Scientist: The target is lysozyme g from Anabas testudineus: LSACASEVIMKVDTTGASKKTALQYNLTYKGVNASHQMAQADAARLYDLRIIKRVGREFGIEPAVIAAIISRESRAGNLLQEVNVNLNQGGYTPQGAWNREGDLRQCTERLADCIEQIKFRHPDWSKAHWLKGGIAAYNTGVENVHDRVHVDEYTTNGDYSNDVVARAQWYKEYRGY

The starting minibinder is: QLAALQQMLGDAQHRLGAARRWNARRVRNGRSSRRQQRQAREMDRRIQQYIRQLQRLIRRLQQ

This is the structural model for those sequences.
Amino acid sequence: LSACASEVIMKVDTTGASKKTALQYNLTYKGVNASHQMAQADAARLYDLRIIKRVGREFGIEPAVIAAIISRESRAGNLLQEVNVNLNQGGYTPQGAWNREGDLRQCTERLADCIEQIKFRHPDWSKAHWLKGGIAAYNTGVENVHDRVHVDEYTTNGDYSNDVVARAQWYKEYRGY
Amino acid sequence: QLAALQQMLGDAQHRLGAARRWNARRVRNGRSSRRQQRQAREMDRRIQQYIRQLQRLIRRLQQ
């Protein structure tokens, strides 16, 4: 029973994806709407919702956030399919760190720890800022999240937490996460 | 496209670095079992393999 936990992700401020991130999906616009479009485009590739919910409950992490991180980080599957070169050279798929429930659990444990480390470093931030800062730290490291206004300064494309939060909000609203 | 592959490479490199720093902190603090350390090394190997695949593909597209 986590009604308050469910509300935190929907309260997180987000500016969505940068233009650089949106261009990889051939979008001509940026921001929250771009993140939503990308989340929708990736929805069919997500793991079974039951698995994501089980892992989320285990570590106290909103399942929509887990889904959003998979979407942001697994786009490689779509591009690799289009190129369809060298996939059989003994290399494994880019979802290797997300292919198995055990891998999902390990990565989700690290995200939960990032959130706790943000809380430890910034006890006066809100729960929403702890969550967003933890998501940014998952990408760039806790040591690179200094300021609740500029949490993405050192993340990939400068938009990791903004993009992930926007995708998570879309997944929670429209895909039952 | 080349730009998308470069973004995926950047994300993977950031993830590997952050995971390595997290795991090292746990080892220093005595909060990581031998099993957890083996699992972390296996995860690192898989991420590194993915990074090498991306780098190879990027090089081919630049030629």

All structures and binding effects here are computed predictions, not experimental measurements.

Binder Gln7 hydrogen-bonds to target Thr21 and Gln24, and binder His14 to target Asn139 and Thr156. Does mutating glutamine 7 to asparagine and histidine 14 to asparagine, both in the first helix, weaken the hold?

Colleague: No, the predicted hold becomes far firmer, and this becomes the working design. Asn7 bonds to target Gln24 and Asn157, while Asn14 keeps both of the histidine's hydrogen bonds. The smaller side chains may let the helix settle better, though neither can be credited alone.

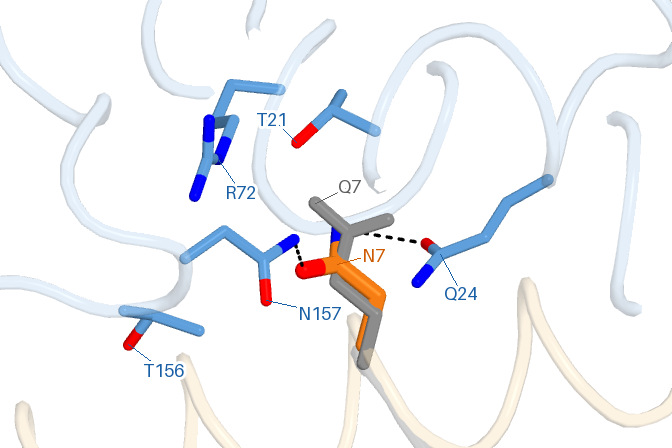
Glutamine 7 to asparagine near target Thr21, Gln24 and Asn157, with the old side chain gray, the new one orange and target residues blue. In every panel, a dashed line is a polar contact in that particular model; the description keeps to bonds found in a majority of the models.

Scientist: In the second helix, Met43 rests against target Asp103, Gln106 and Cys107, and Tyr50 hydrogen-bonds to the target's Glu73 backbone. Would methionine 43 to glutamine with tyrosine 50 to proline help or hurt?

Colleague: Hurt, by a large predicted margin. Gln43 only grazes the methionine's site, and Pro50 touches target Tyr92 instead. Proline tends to disrupt helices, which may compound the lost packing.

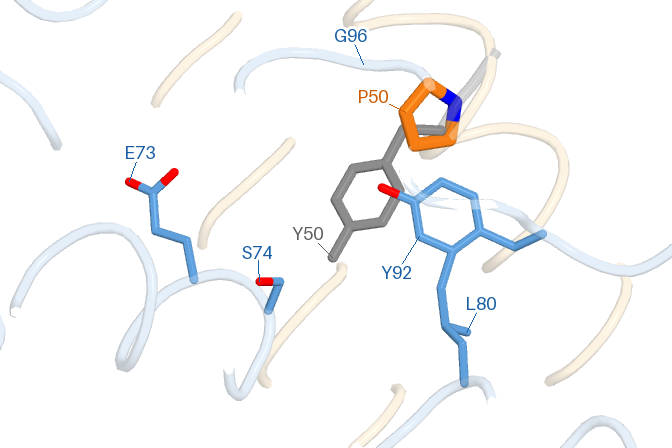
Tyrosine 50 to proline, near target Glu73, Tyr92 and Gly96.

Scientist: Binder Leu57 and Leu61 touch target Val83 and Leu87, respectively. Tell me whether leucine 57 to glutamine with leucine 61 to tryptophan binds better or worse than the working design.

Colleague: Worse, in the prediction. Neither replacement keeps a stable contact. Glutamine is probably too polar for this hydrophobic patch, and tryptophan may be too bulky.

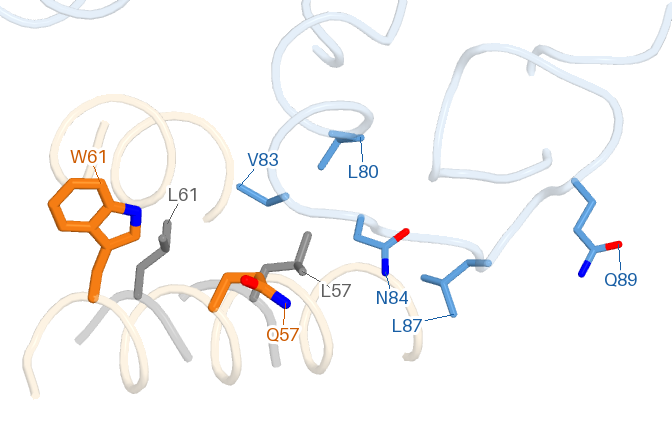
Leucine 57 to glutamine and leucine 61 to tryptophan, near target Val83 and Leu87.

Scientist: Binder Gln1 brushes the target around Val83, and Ala4 sits against target Gln24 and Leu79. Does glutamine 1 to tryptophan with alanine 4 to leucine reduce the hold?

Colleague: Yes, the modelled hold is greatly reduced. Trp1 reaches target Val83 and Asn86, and Leu4 keeps the alanine's partners, but binder Leu5 and Met8 lose packing on target Leu79, Ser74 and Leu80. The added bulk may displace these neighbours.

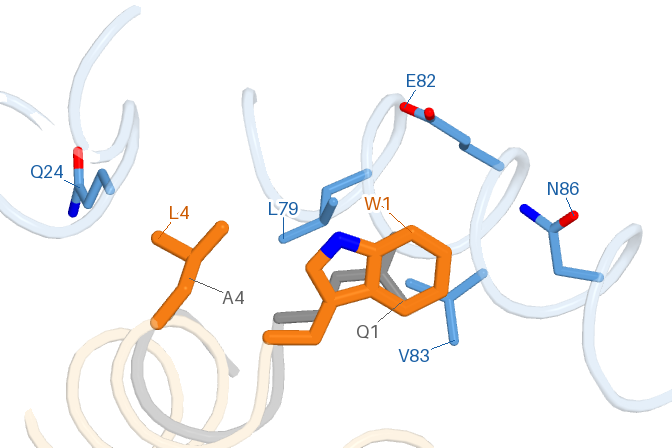
Glutamine 1 to tryptophan and alanine 4 to leucine, near target Gln24, Leu79 and Val83.

Scientist: Binder Arg46 forms a salt bridge with target Asp103 but also lies against the target's positive Arg100. Tyr50 contacts target Glu73 and Gly96. Would arginine 46 to lysine with tyrosine 50 to phenylalanine help or hurt?

Colleague: Help, according to the prediction, so both join the working design. Lys46 keeps the salt bridge and, though still near Arg100, no longer presses on it. Phe50 nestles against target Leu80 and Tyr92, a site that plausibly suits a ring without a hydroxyl. Either mutation could supply the gain.

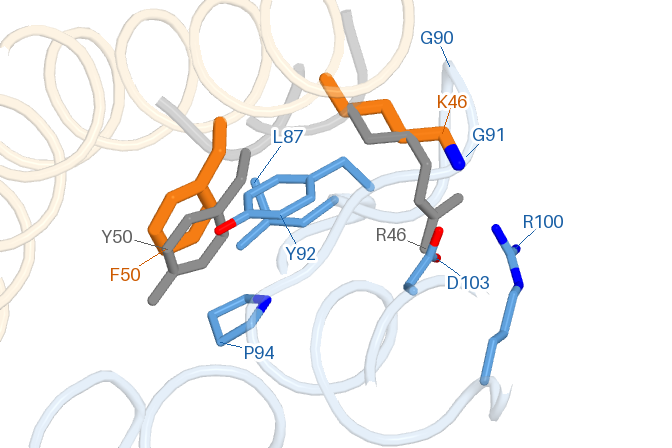
Tyrosine 50 to phenylalanine and arginine 46 to lysine, near target Tyr92, Arg100 and Asp103.

Scientist: Binder Arg25 pairs with target Glu143, near target Arg121, while Ile47 skims target Tyr92. Is binding better or worse with arginine 25 to tryptophan and isoleucine 47 to tyrosine?

Colleague: Far worse, as computed. Trp25 just brushes target Gln117, and Tyr47 finds no lasting partner. Giving up a salt bridge for two poorly engaged rings is the likely cost.

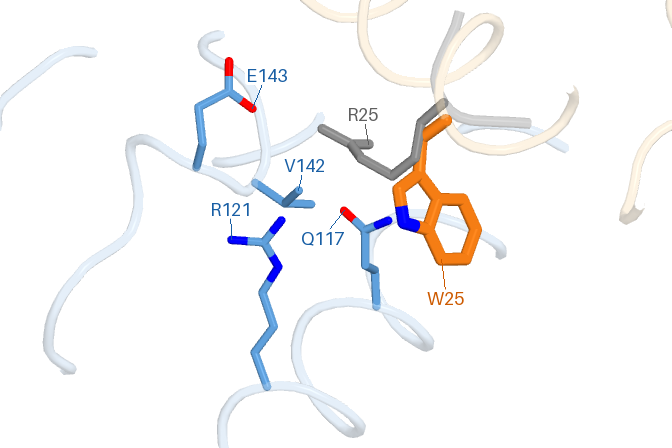
Arginine 25 to tryptophan, near target Gln117, Arg121 and Glu143.

Scientist: Binder Ala18 lightly touches target Arg110 and the stretch from Ala137 to Gly141. Does alanine 18 to isoleucine, with arginine 25 to alanine at the Glu143 contact, loosen the hold?

Colleague: Yes, the predicted hold is much looser. Ile18 meets target Thr140 and Gly141, but Ala25 loses the salt bridge, and binder Asn7 and Gly10 lose hydrogen bonds. Both Arg25 replacements suggest its charge matters, although isoleucine could also be crowding the helix.

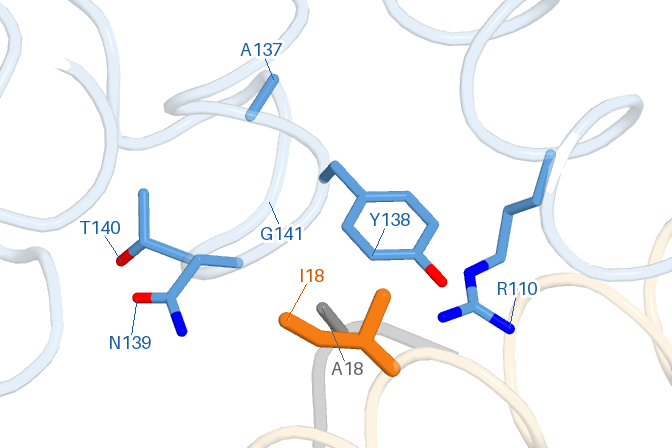
Alanine 18 to isoleucine, near target Thr140 and Gly141.

Scientist: Binder Ile47 hardly reaches target Tyr92, whereas Phe50 lies against it and target Leu80. Would isoleucine 47 to phenylalanine with phenylalanine 50 to methionine help or hurt?

Colleague: It is predicted to hurt. Phe47 gains target Ala97 and Trp98, but Met50 merely skims target Pro94. The new ring apparently cannot make up for the one removed.

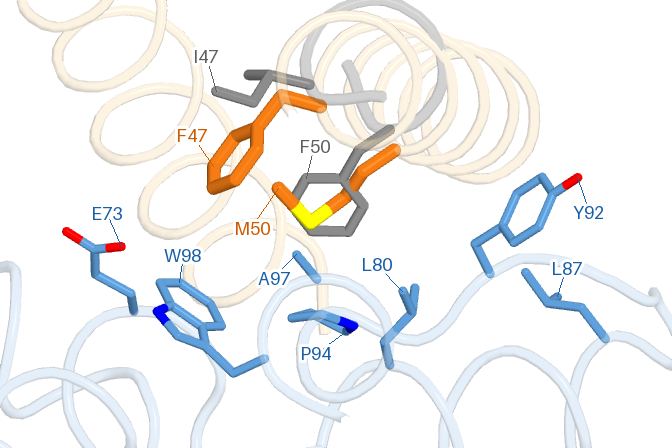
Phenylalanine 50 to methionine and isoleucine 47 to phenylalanine, near target Leu80, Tyr92 and Trp98.

Scientist: Binder Met8 lies among target Ser74, Arg75, Leu79 and Leu80. Asp11 salt-bridges to target Arg72 and hydrogen-bonds to target Thr156. Tell me how methionine 8 to glutamate with aspartate 11 to glutamate compares with the working design.

Colleague: Its expected binding is far worse. Glu8 bonds to target Gln24 but abandons the leucines. Glu11 keeps the salt bridge, yet loses the Thr156 hydrogen bond and approaches the target's negative Glu73. Lost hydrophobic contact and charge repulsion may both contribute.

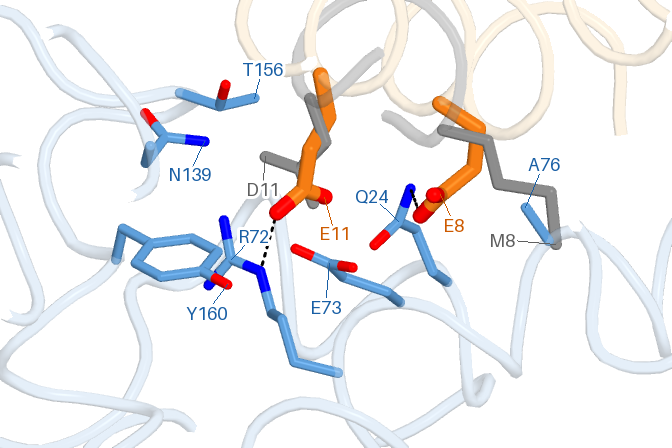
Aspartate 11 to glutamate and methionine 8 to glutamate, near target Gln24, Arg72 and Glu73.

Scientist: Arg31, in the binder's loop, has no regular partner, while Met43 covers target Asp103, Gln106 and Cys107. Does arginine 31 to lysine with methionine 43 to asparagine weaken the hold?

Colleague: Yes, the computed hold drops sharply. Lys31 stays unengaged, and Asn43 retains only Gln106. A short polar side chain probably cannot fill the methionine's space.

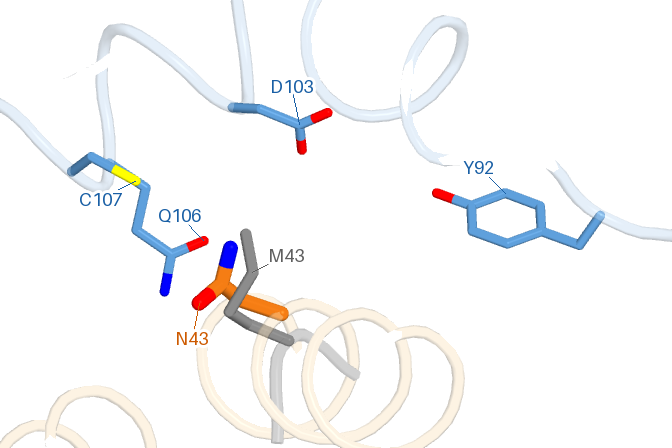
Methionine 43 to asparagine, near target Asp103, Gln106 and Cys107.

Scientist: Would methionine 43 to serine, at that same patch, help or hurt alongside alanine 3 to valine, where the binder makes no consistent contact?

Colleague: Hurt, the prediction says. Val3 brushes target Lys20 and Leu23. Ser43 hydrogen-bonds to target Arg110 but gives up the methionine's packing, a loss it shares with glutamine and asparagine and the likely problem.

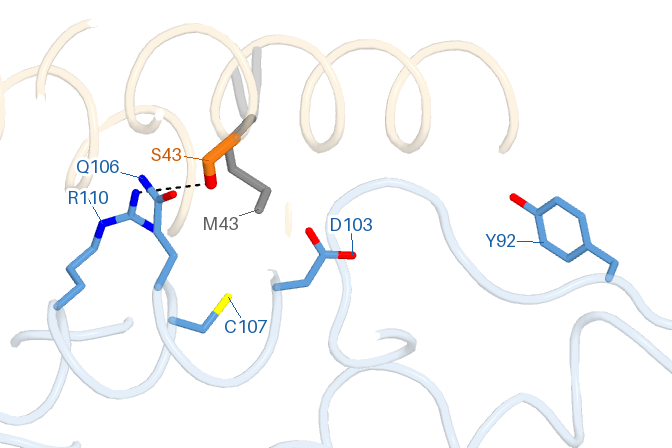
Methionine 43 to serine, near target Gln106, Cys107 and Arg110.

Scientist: Binder Asp11 pairs with target Arg72, and Leu57 touches target Val83. Do aspartate 11 to arginine and leucine 57 to isoleucine leave binding better or worse?

Colleague: Far worse by prediction, and the binder cannot be placed reliably enough to describe new contacts. A positive charge facing Arg72 is the natural suspect, but that is an inference from the earlier structure.

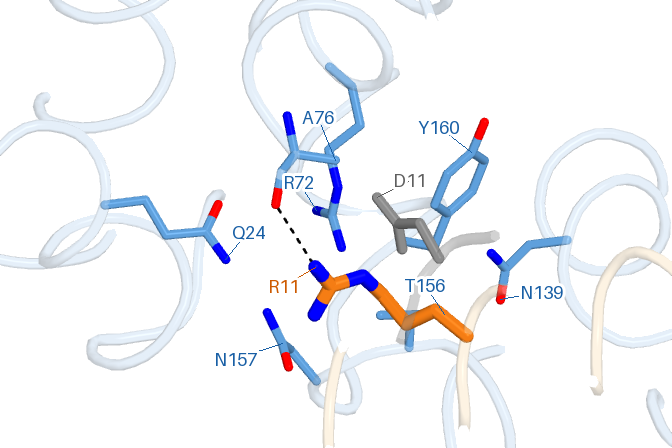
Aspartate 11 to arginine, with target Arg72, Thr156 and Tyr160.

Scientist: Binder Asn14 hydrogen-bonds to target Asn139 and Thr156, and Gln49 has no stable partner. Does asparagine 14 to threonine with glutamine 49 to leucine reduce the hold?

Colleague: Yes, the modelled hold is much weaker. Leu49 stays free, and Thr14 touches Asn139 but makes neither hydrogen bond. The backbone of binder Gly10 also loses its bond to Thr156. Threonine may lack the reach to sustain this network.

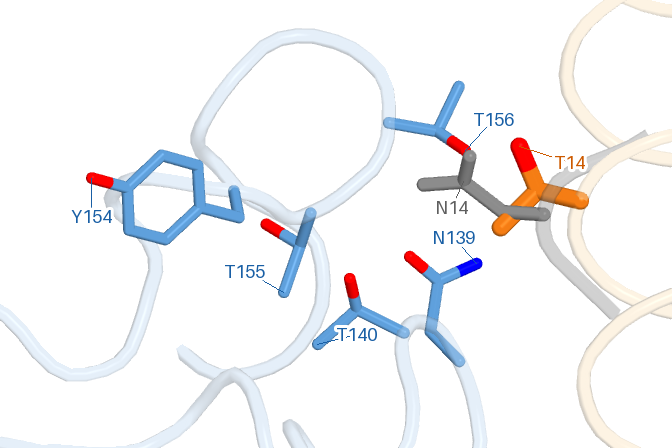
Asparagine 14 to threonine, near target Asn139 and Thr156.

Scientist: Binder Arg21 bonds to the target's Thr140 backbone and pairs with its Glu143, while Lys46 pairs with target Asp103. Would arginine 21 to valine with lysine 46 to glycine help or hurt?

Colleague: It is expected to hurt badly. Both replacements make only glancing contact, both salt bridges vanish, and binder Arg25 loses Glu143 too. Those losses probably explain it, and glycine may also destabilize the helix.

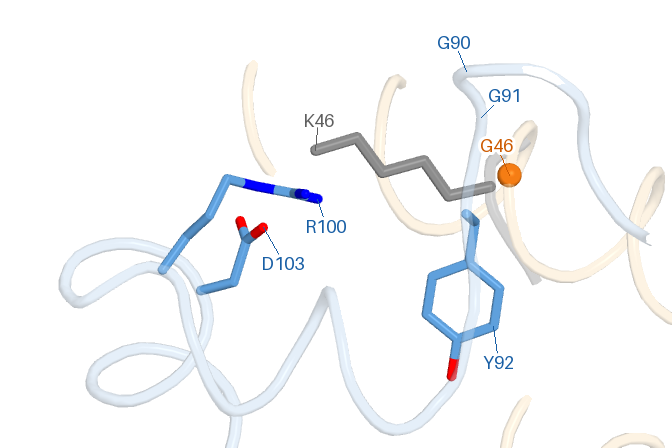
Lysine 46 to glycine, near target Tyr92, Arg100 and Asp103.

Scientist: Binder Met8 occupies the patch around target Leu79, and Ala19 touches target Arg110. Tell me whether methionine 8 to phenylalanine with alanine 19 to aspartate binds better or worse.

Colleague: Neither; predicted binding is about equal, so the working design stays. Phe8 contacts target Gln24, Glu73, Arg75 and Leu79, and Asp19 adds a salt bridge to Arg110. Hydrogen bonds lost at binder Asn7 and Gln39 may offset the gains.

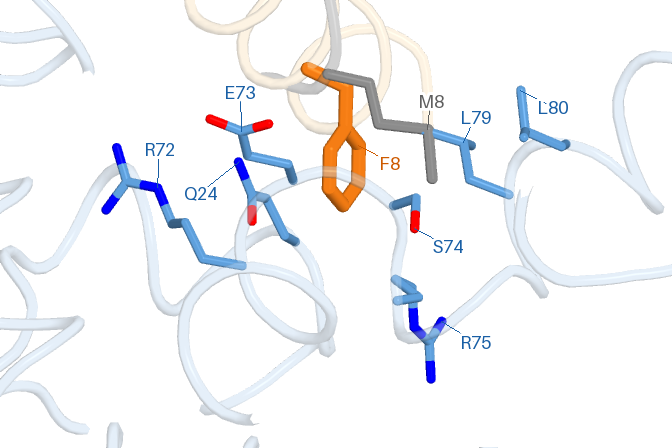
Methionine 8 to phenylalanine, near target Gln24, Arg75 and Leu79.

Scientist: Binder Ala4 rests on target Leu79, and Gln53 on target Leu87. Does alanine 4 to aspartate with glutamine 53 to tyrosine weaken the hold?

Colleague: Yes, the predicted hold is reduced. Yet Asp4 gains a salt bridge to target Arg75, and Tyr53 lies among target Leu80, Leu87 and Tyr92 while bonding to target Asn84. The contacts don't explain this result.

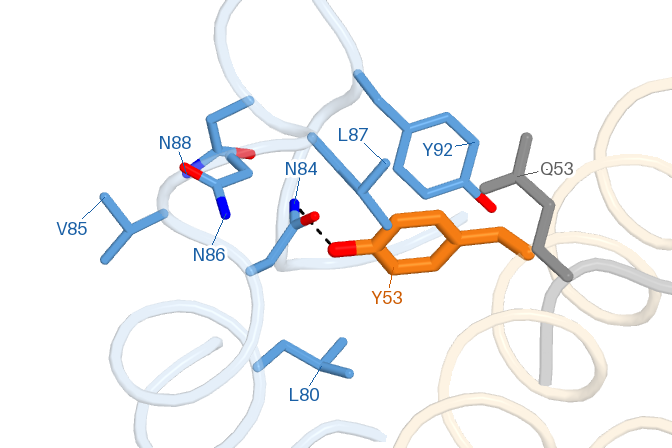
Glutamine 53 to tyrosine, near target Leu80, Asn84, Leu87 and Tyr92.

Scientist: Binder Gln49 is unengaged, and Leu57 meets target Val83. Would glutamine 49 to threonine with leucine 57 to methionine help or hurt?

Colleague: Neither, really, as modelled, and neither mutation is kept. Thr49 remains unengaged, and Met57 shifts to target Leu80. One hydrophobic contact seems to substitute for another.

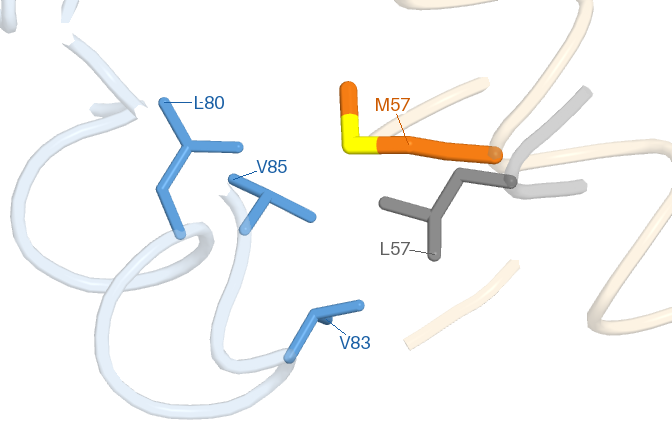
Leucine 57 to methionine, near target Leu80 and Val83.

Scientist: Binder Asn7 hydrogen-bonds to target Asn157, and Asn14 to target Asn139 and Thr156. Is binding better or worse with asparagine 7 to tyrosine and asparagine 14 to histidine?

Colleague: Far worse, in the prediction. Tyr7 leans on target Gln24 without the Asn157 bond, and His14 bonds only to Thr156. Binder Met8 and Gly10 also lose contacts, suggesting that the larger pair unseats the helix.

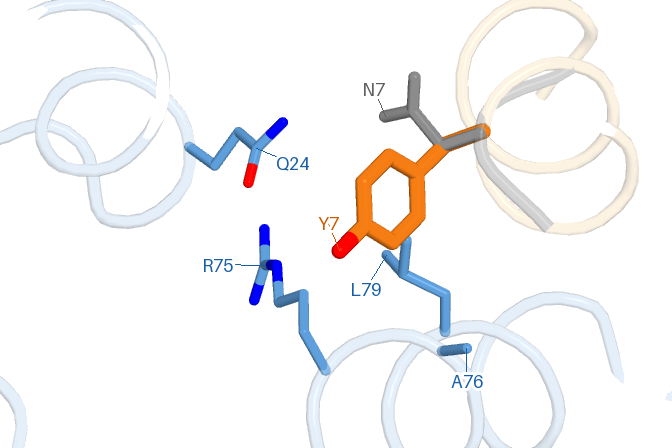
Asparagine 7 to tyrosine, near target Gln24, Arg75 and Leu79, with the old binder laid onto the new pose.

Scientist: Which design comes out best overall?

Colleague: The one combining glutamine 7 to asparagine, histidine 14 to asparagine, arginine 46 to lysine and tyrosine 50 to phenylalanine. It is predicted to bind far better than the start, with a confidently modelled interface.

Its sequence is: QLAALQNMLGDAQNRLGAARRWNARRVRNGRSSRRQQRQAREMDRKIQQFIRQLQRLIRRLQQ

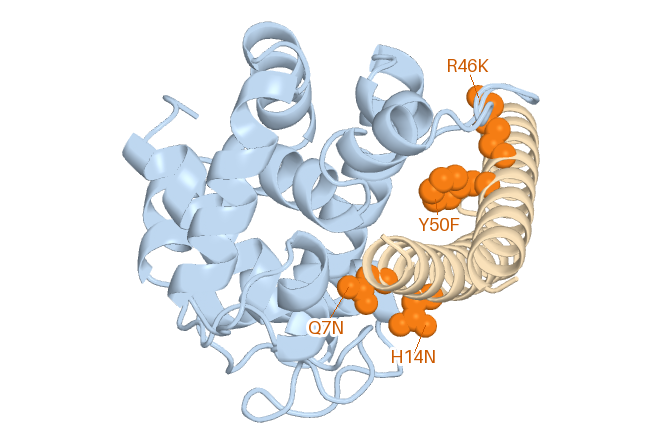
The whole final complex, with the target pale blue, the binder pale orange and side chains that differ from the start as orange spheres.

Scientist: What does this target want from a binder?

Colleague: The mutations come in pairs, so individual preferences are inferred. On the first helix, the predictions favor compact polar side chains: Asn7 for target Asn157, Asp11 for target Arg72 and Thr156, and Asn14 for target Asn139 and Thr156. They also favor positive charges opposite the target's acids, with Arg21 and Arg25 at Glu143 and Lys46 at Asp103. Binder Arg15 and Trp22 contact target Glu73 and Asp113, respectively, but are never varied.

Hydrophobic packing completes the favored interface: Met8 at target Leu79 and Leu80, Met43 around target Cys107, Phe50 at target Leu80 and Tyr92, and Leu57 at target Val83. Phenylalanine at 8 and methionine at 57 appear tolerated.

The predictions argue against bulk at binder positions 4, 7, 14 and 18, polar replacements at 8, 43 and 57, lengthening Asp11 or reversing its charge, and giving up the ring at 50 or the salt bridges. New contacts alone do not ensure better predicted binding, especially when they disturb existing ones.